# Side-chain changes at the interface of a minibinder and a Nudix hydrolase domain

The target is a Nudix hydrolase domain-containing protein from Streptosporangiales.

Target sequence: MLPIDEQGRVLLLHGFDPAQPERRFWFTIGGAVEDGETLQEAAARELYEEVGIRAGVEEFTGPHAEALIEFEWGEYAFTQDQAFFAIRVGEAAAVSFDHMEQIEKDTTIEHRWWSEEELESTTEVVHPADLATLLRKIATEEPE

Starting minibinder sequence: GLTIRGNFSDKEMMEIMKKLFQAEAAKLGLSEKEKEKKVEFQLKSFSLYYRPYKNQTTTITIRQLN

Predicted structure:
């Protein structure tokens, strides 16, 4: 999911794989649906767990995009059907890693609010690809 | 090869990957302690690699490459 601030910037986390610690990447907040959850309930839970922001289910909009995401690890290929939700957060929203699992804390460097322009011009690795396009689409659909 | 498809939670995904890694280790001429250590390392490495792909996922397909 995509937390969006009052300036239209998206919240990303900066992390690394400890097997390849020189390889760093920015990524969106999220996770798979747990037993009995809706997609919006999972989004609210993950927002709190990963960055300490509390939100109601009704505050999420979307899905703004659905994507087939592919990757490989070891001897396996993975294909995932993903949906991207957004939430507009207030000026006072504070990021906290206090509720993050310890292994995630150990491999999360920082957070940053990224503008659409920064996403288009960056040479850093950002997941998902084409996030600037998605952010622009959301801004168009919600013109406030 | 092997194909697994479903609506897996993150916890279920880790359980599936553990079983796959255990099956791989069983084909090696390793002691039980060495097999356990290899599987533990693979799971830790996978869970951290998988982190940026954990978005709002509904259906996952896992296909074994040759």
């Amino acid at each position: 999911m995509l937390p969006i601030d009052e300036q239209g910037r998206v919240l990303l986390l900066h992390g690394f794989d400890p097997a390849q610690p020189e390889r760093r990447f920015w990524f969106t907040i999220g996770g798979a649906v747990e037993d009995g959850e809706t997609l919006q309930e999972a989004a609210a839970r993950e927002l709190y767990e990963e960055v300490g922001i509390r939100a109601g289910v009704e505050e999420f909009t979307g899905p703004h995009a659905e994507a087939l995401i592919e990757f490989e690890w070891g001897e396996y290929a993975f294909t995932q059907d993903q949906a991207f939700f957004a939430i507009r957060v207030g000026e006072a929203a504070a990021v906290s890693f206090d509720h993050m699992e310890q292994i995630e804390k150990d491999t999360t460097i920082e957070h940053r609010w990224w503008s659409e322009e920064e996403l288009e011009s960056t040479t850093e690795v950002v997941h998902p690809a084409d996030l600037a396009t998605l952010l622009r689409k959301i801004a168009t659909e919600e013109p406030e | 090869g092997l194909t697994i498809r479903g609506n897996f939670s993150d916890k279920e995904m880790m359980e599936i990957m553990k079983k796959l890694f255990q099956a791989e280790a069983a084909k090696l001429g390793l002691s039980e302690k060495e097999k356990e250590k290899k599987v533990e390392f693979q799971l830790k490495s996978f869970s951290l690699y998988y982190r940026p792909y954990k978005n709002q996922t509904t259906t996952i397909t896992i296909r074994q490459l040759n």

All structures and binding effects described here are computed predictions rather than measurements.

## The second helix and the loops

Grafting R to L at position 51 onto the starting binder, the initial working design, is predicted to loosen its grip. From the binder's second helix, R51 rests against target F27 and E104 and hydrogen-bonds to T108 and the E104 backbone. Leucine cannot form these side-chain bonds and retains only the contact with E104, which probably explains the loss.

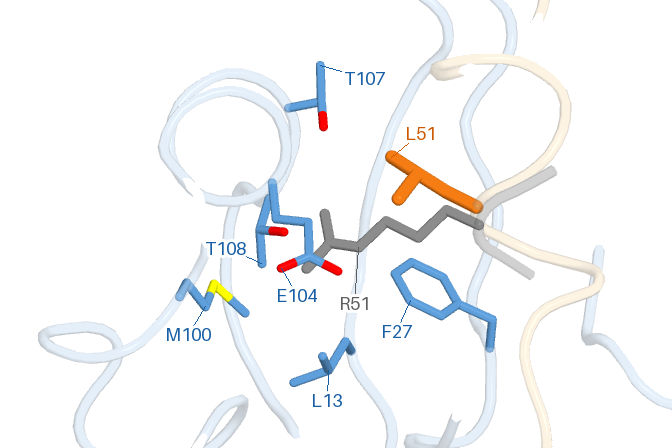
R to L at position 51 near target F27, E104 and T108, with the old side chain gray, the new one orange and target residues blue. In every panel, a dashed line is a polar contact in that particular model; some don't hold up in repeat predictions, and the text doesn't count them.

As far as predicted binding goes, Y to E at position 49 is strongly detrimental. Binder Y49, in the same helix, lies against target F71 and W73 and hydrogen-bonds to the E72 backbone. The variant cannot be placed reliably, but a carboxylate is plausibly a poor partner for this aromatic surface.

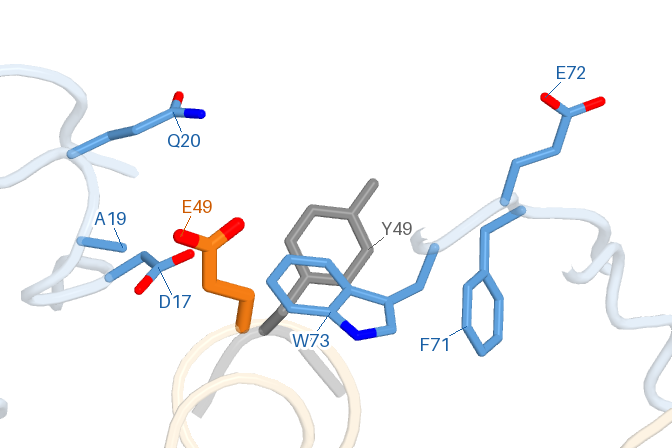
Y to E at position 49, laid onto the earlier pose beside target F71, E72 and W73.

With N to L at position 55, the binder is expected to associate about as readily as the working design, which stays unchanged. In the loop after the second helix, leucine gives up hydrogen bonds to target T28 and the M1 backbone but touches T28, Q82 and F84. Nonpolar contact may compensate for the missing bonds.

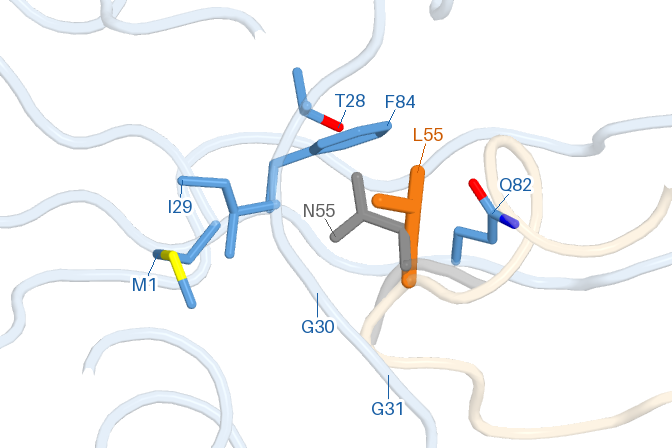
N to L at position 55, with target M1, T28, Q82 and F84.

Introducing L to M at position 48 weakens the modelled hold on the target. The helical leucine contacts target P18, I103 and T107, whereas methionine meets only E104. Binder R51 and N55 also lose hydrogen bonds to the target backbone, suggesting that the longer side chain disturbs how this region sits.

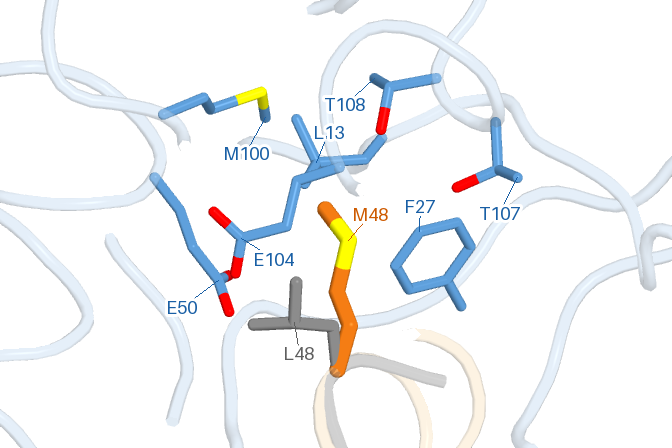
L to M at position 48 near target E104 and T107, with the old binder laid onto the new pose.

For computed binding, S to T at position 9 is neutral and is not kept. Either loop residue touches target E34, so the added methyl group appears to offer little. Elsewhere, binder R51 loses its bond to the target E104 backbone without evident cost.

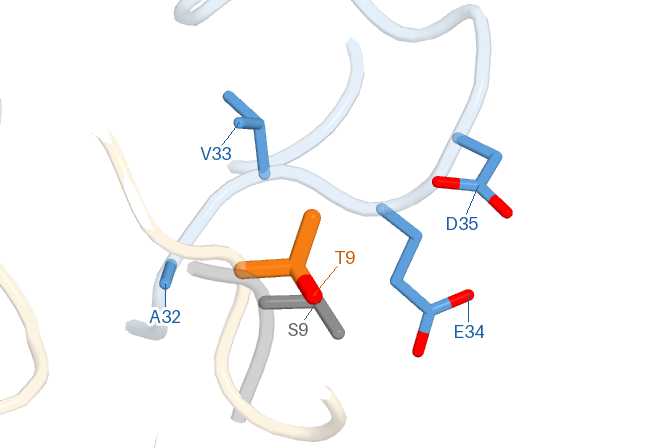
S to T at position 9, beside target E34 and D35.

The variant with Y to W at position 50 is predicted to bind about as readily as the working design, and tyrosine stays. Both helical side chains lean on target F71 and hydrogen-bond to Q80, so either ring, with its polar group, seems adequate.

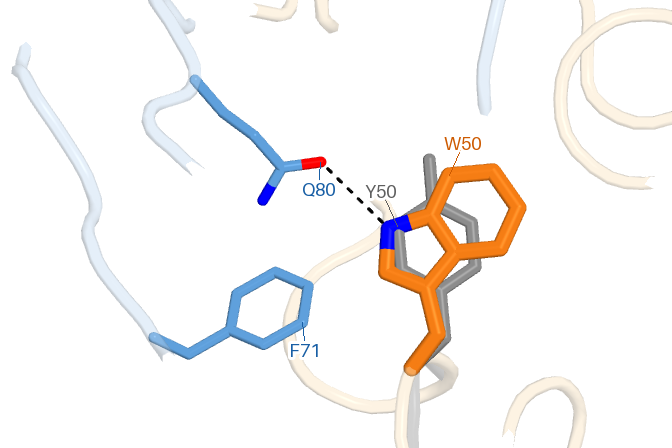
Y to W at position 50, with target F71 and Q80.

Placing K to H at position 54 in the working design leaves its predicted grip essentially unchanged, and the change is set aside. This loop position trades a salt bridge with target E104 for a hydrogen bond to the G30 backbone while staying against G31. The exchange may be roughly even.

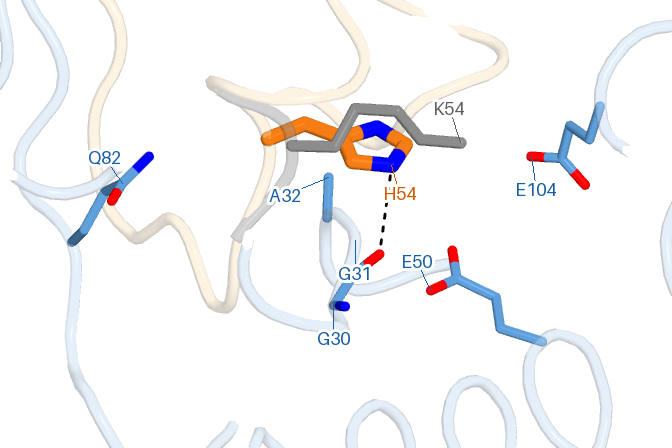
K to H at position 54, near target G30, G31 and E104.

In terms of modelled binding, Y to F at position 53 is neutral and is not adopted. At the end of the second helix, phenylalanine keeps the contact with target F71 and the backbone bond to Q82, while exchanging I69 for H127. The tyrosine hydroxyl appears dispensable.

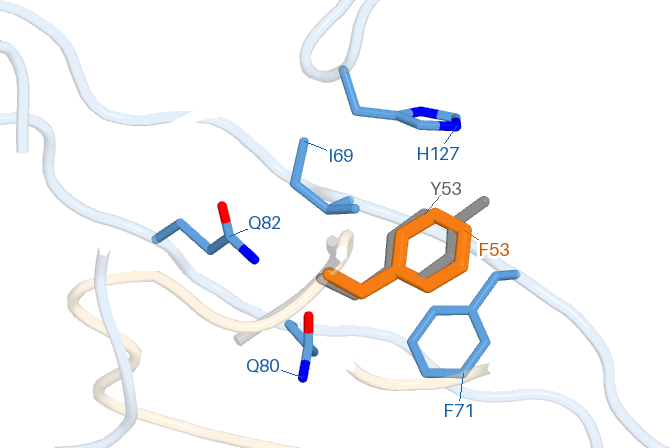
Y to F at position 53, among target I69, F71, Q82 and H127.

## The paired strand and the helical faces

A binder carrying T to D at position 61 is expected to associate much as the working design does, so threonine remains. This residue of the binder's second strand pairs with target T79 through the backbone. Aspartate preserves that pairing, which probably explains the tolerance.

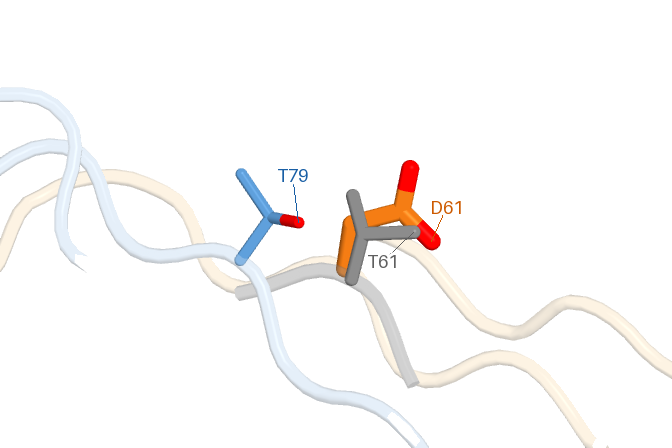
T to D at position 61, opposite target T79.

Grafting R to N at position 51 onto the working design loosens its predicted grip. Asparagine hydrogen-bonds to target T107 but loses arginine's contacts with F27, E104 and T108. As with leucine, binder D10 and K44 also let go of target A32 and I103, respectively. Polarity without arginine's reach or charge seems insufficient.

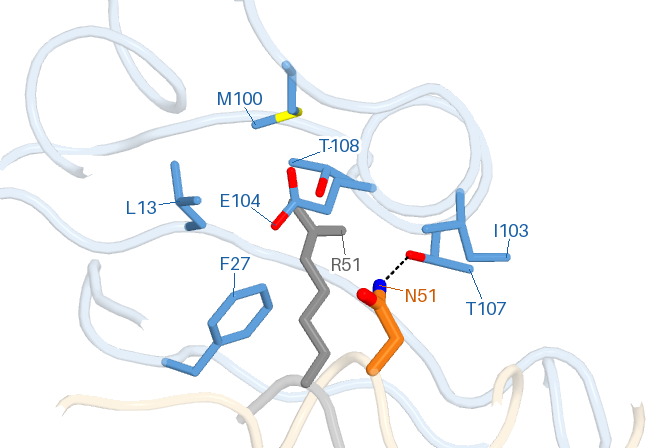
R to N at position 51, with target F27, E104, T107 and T108.

As far as computed binding goes, R to F at position 51 is detrimental. No dependable bound arrangement emerges, so the ring's contacts are unknown. Taken together, the leucine, asparagine and phenylalanine variants suggest that this site favors arginine's combination of length, charge and hydrogen bonding.

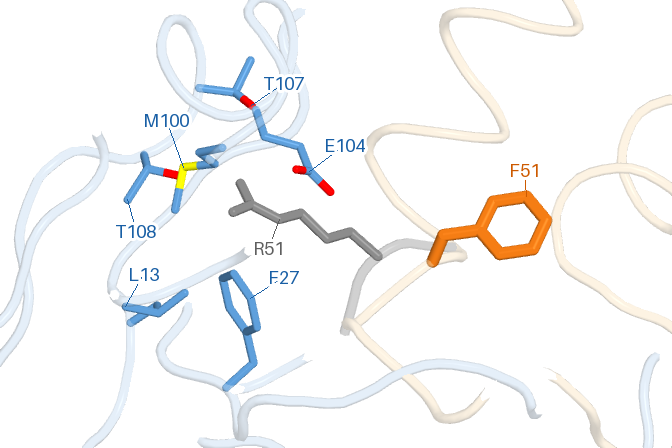
R to F at position 51, laid onto the earlier pose near target F27, E104 and T108.

With F to L at position 21, the binder is predicted to associate more readily, and this variant becomes the working design. In the first helix, phenylalanine touches target W73 and Y76, whereas leucine touches only W73. Binder M17 now reaches target W73, binder F46 reaches target F71, and binder Q56 bonds to the target M1 backbone. The smaller side chain may let its neighbors settle closer.

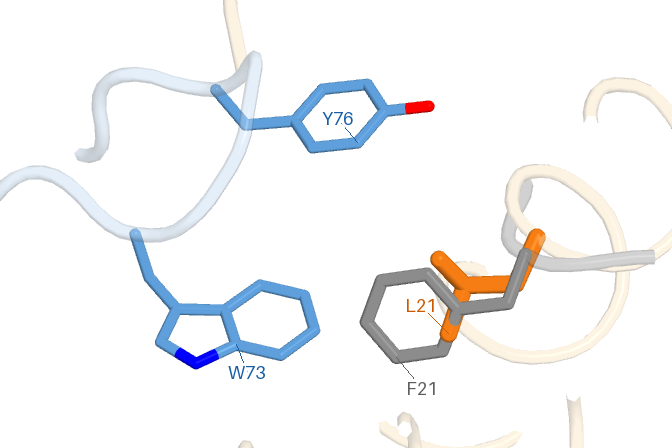
F to L at position 21, beside target W73 and Y76.

Adding P to I at position 52 improves the modelled grip, and the change is carried forward. Both residues sit against target F25, F27 and H127. Earlier in the helix, binder F41 gains target P18 and A19 and binder Q42 gains target W73, while binder L48 leaves target P18. Replacing proline restores a backbone amide hydrogen and may let the helix seat better while keeping this position nonpolar.

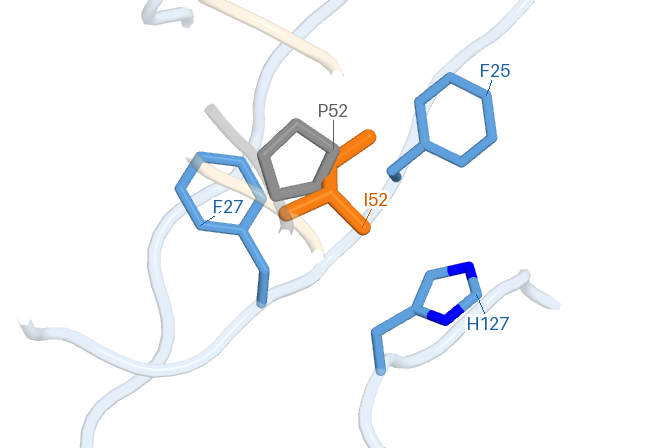
P to I at position 52, against target F25, F27 and H127.

## Around the target's aromatic hairpin

For predicted binding, L to F at position 65 is neutral, and leucine is retained. Near the binder's C terminus, either residue contacts target E72, E75, Y76 and A77 and pairs with the E75 backbone. The ring finds no new partner, consistent with the lack of gain.

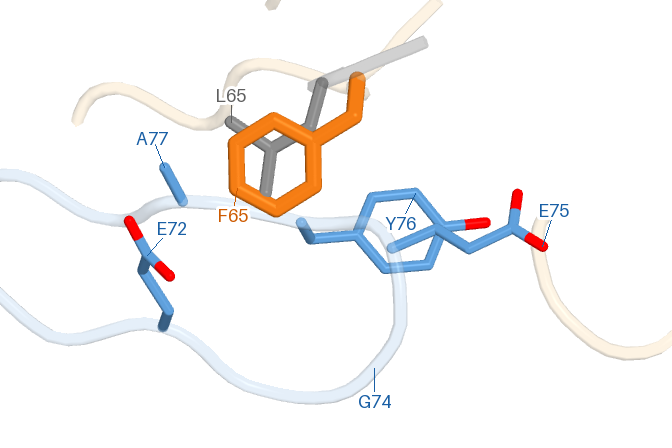
L to F at position 65, with target E72, E75, Y76 and A77.

The variant with F to R at position 46 is expected to associate far less readily than the working design. From the second helix, binder F46 nestles among target F71, W73 and F78. The variant has no trustworthy placement, but burying a charge in this aromatic cluster is a likely source of the penalty.

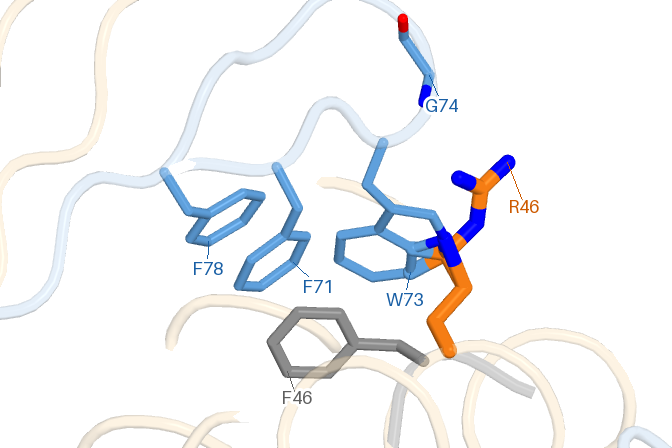
F to R at position 46, laid onto the earlier pose among target F71, W73 and F78.

Introducing L to W at position 20 weakens the working design's computed hold. Both first-helix residues touch target Y76, but with tryptophan present, binder I62 loses its own contact with that tyrosine. The bulky indole may crowd a surface that the helix and strand share.

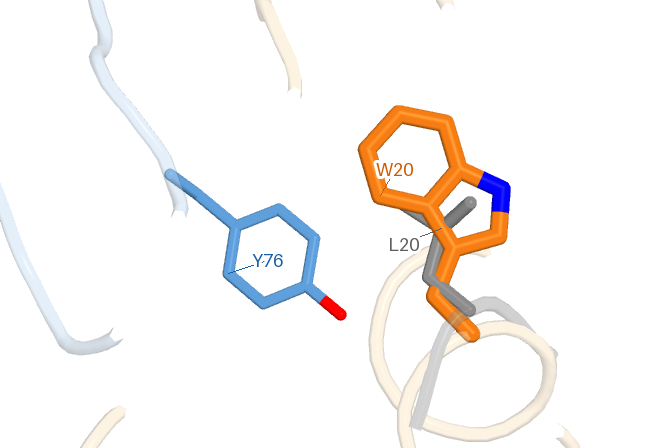
L to W at position 20, beside target Y76.

## The target's glycine loop and the region around E104

As far as modelled binding goes, K to T at position 54 is beneficial, and it enters the working design. Before this step, lysine forms salt bridges with target E50 and E104. Threonine surrenders them, but pairs with the target G31 backbone, contacts G31 and A32, and hydrogen-bonds to Q80. Binder N55 bonds to the target I29 backbone and takes over pairing with target A83 from binder Q56. Since histidine brought no predicted gain earlier, the benefit probably reflects the fit of a small polar residue more than the removal of charge, although the binder has changed in between.

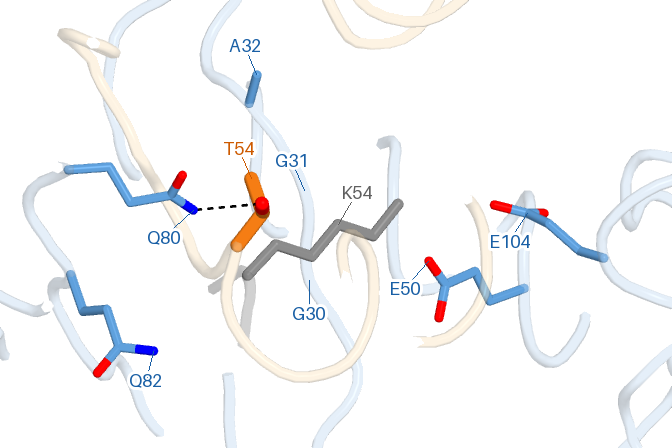
K to T at position 54, near target G31, A32, E50, Q80 and E104.

With S to F at position 47, the binder is predicted to associate about as readily as the working design, so serine stays. On the second helix, the ring keeps the contact with target I103 and adds E104, but binder R51 loses its salt bridge and hydrogen bond to that glutamate. These effects may cancel.

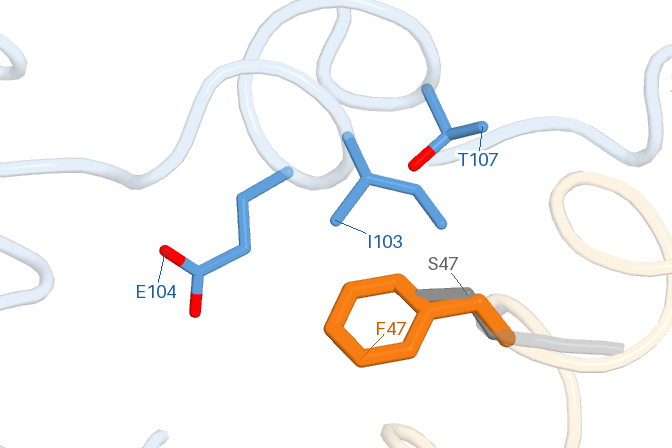
S to F at position 47, with target I103, E104 and T107.

## The interface as a whole

The best design combines F to L at position 21, P to I at position 52 and K to T at position 54. It is predicted to bind far better than the start, and its interface is modelled with confidence.

Final sequence: GLTIRGNFSDKEMMEIMKKLLQAEAAKLGLSEKEKEKKVEFQLKSFSLYYRIYTNQTTTITIRQLN

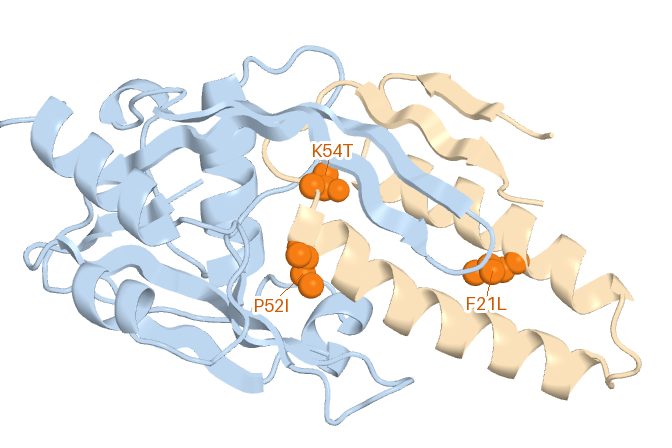
The final complex, with the target pale blue, the binder pale orange and the side chains that differ from the start as orange spheres.

The predictions favor a binder that covers target F71, W73, Y76 and F78 with well-fitted hydrophobic side chains: aromatic residues at positions 46 and 49, and leucine in preference to larger rings at 20 and 21. Along the second helix, they favor leucine over methionine at 48, arginine at 51 to reach target F27, E104 and T108, and isoleucine over proline at 52. In the following loop they prefer threonine at 54, while the strand beyond pairs with the target through its backbone and tolerates aspartate at 61.

The changes to avoid, on these predictions, are charged residues facing the aromatic cluster, replacement of binder R51 and extra bulk beside target Y76. Larger aromatic side chains at binder positions 47, 50 and 65 are tolerated but bring no expected gain.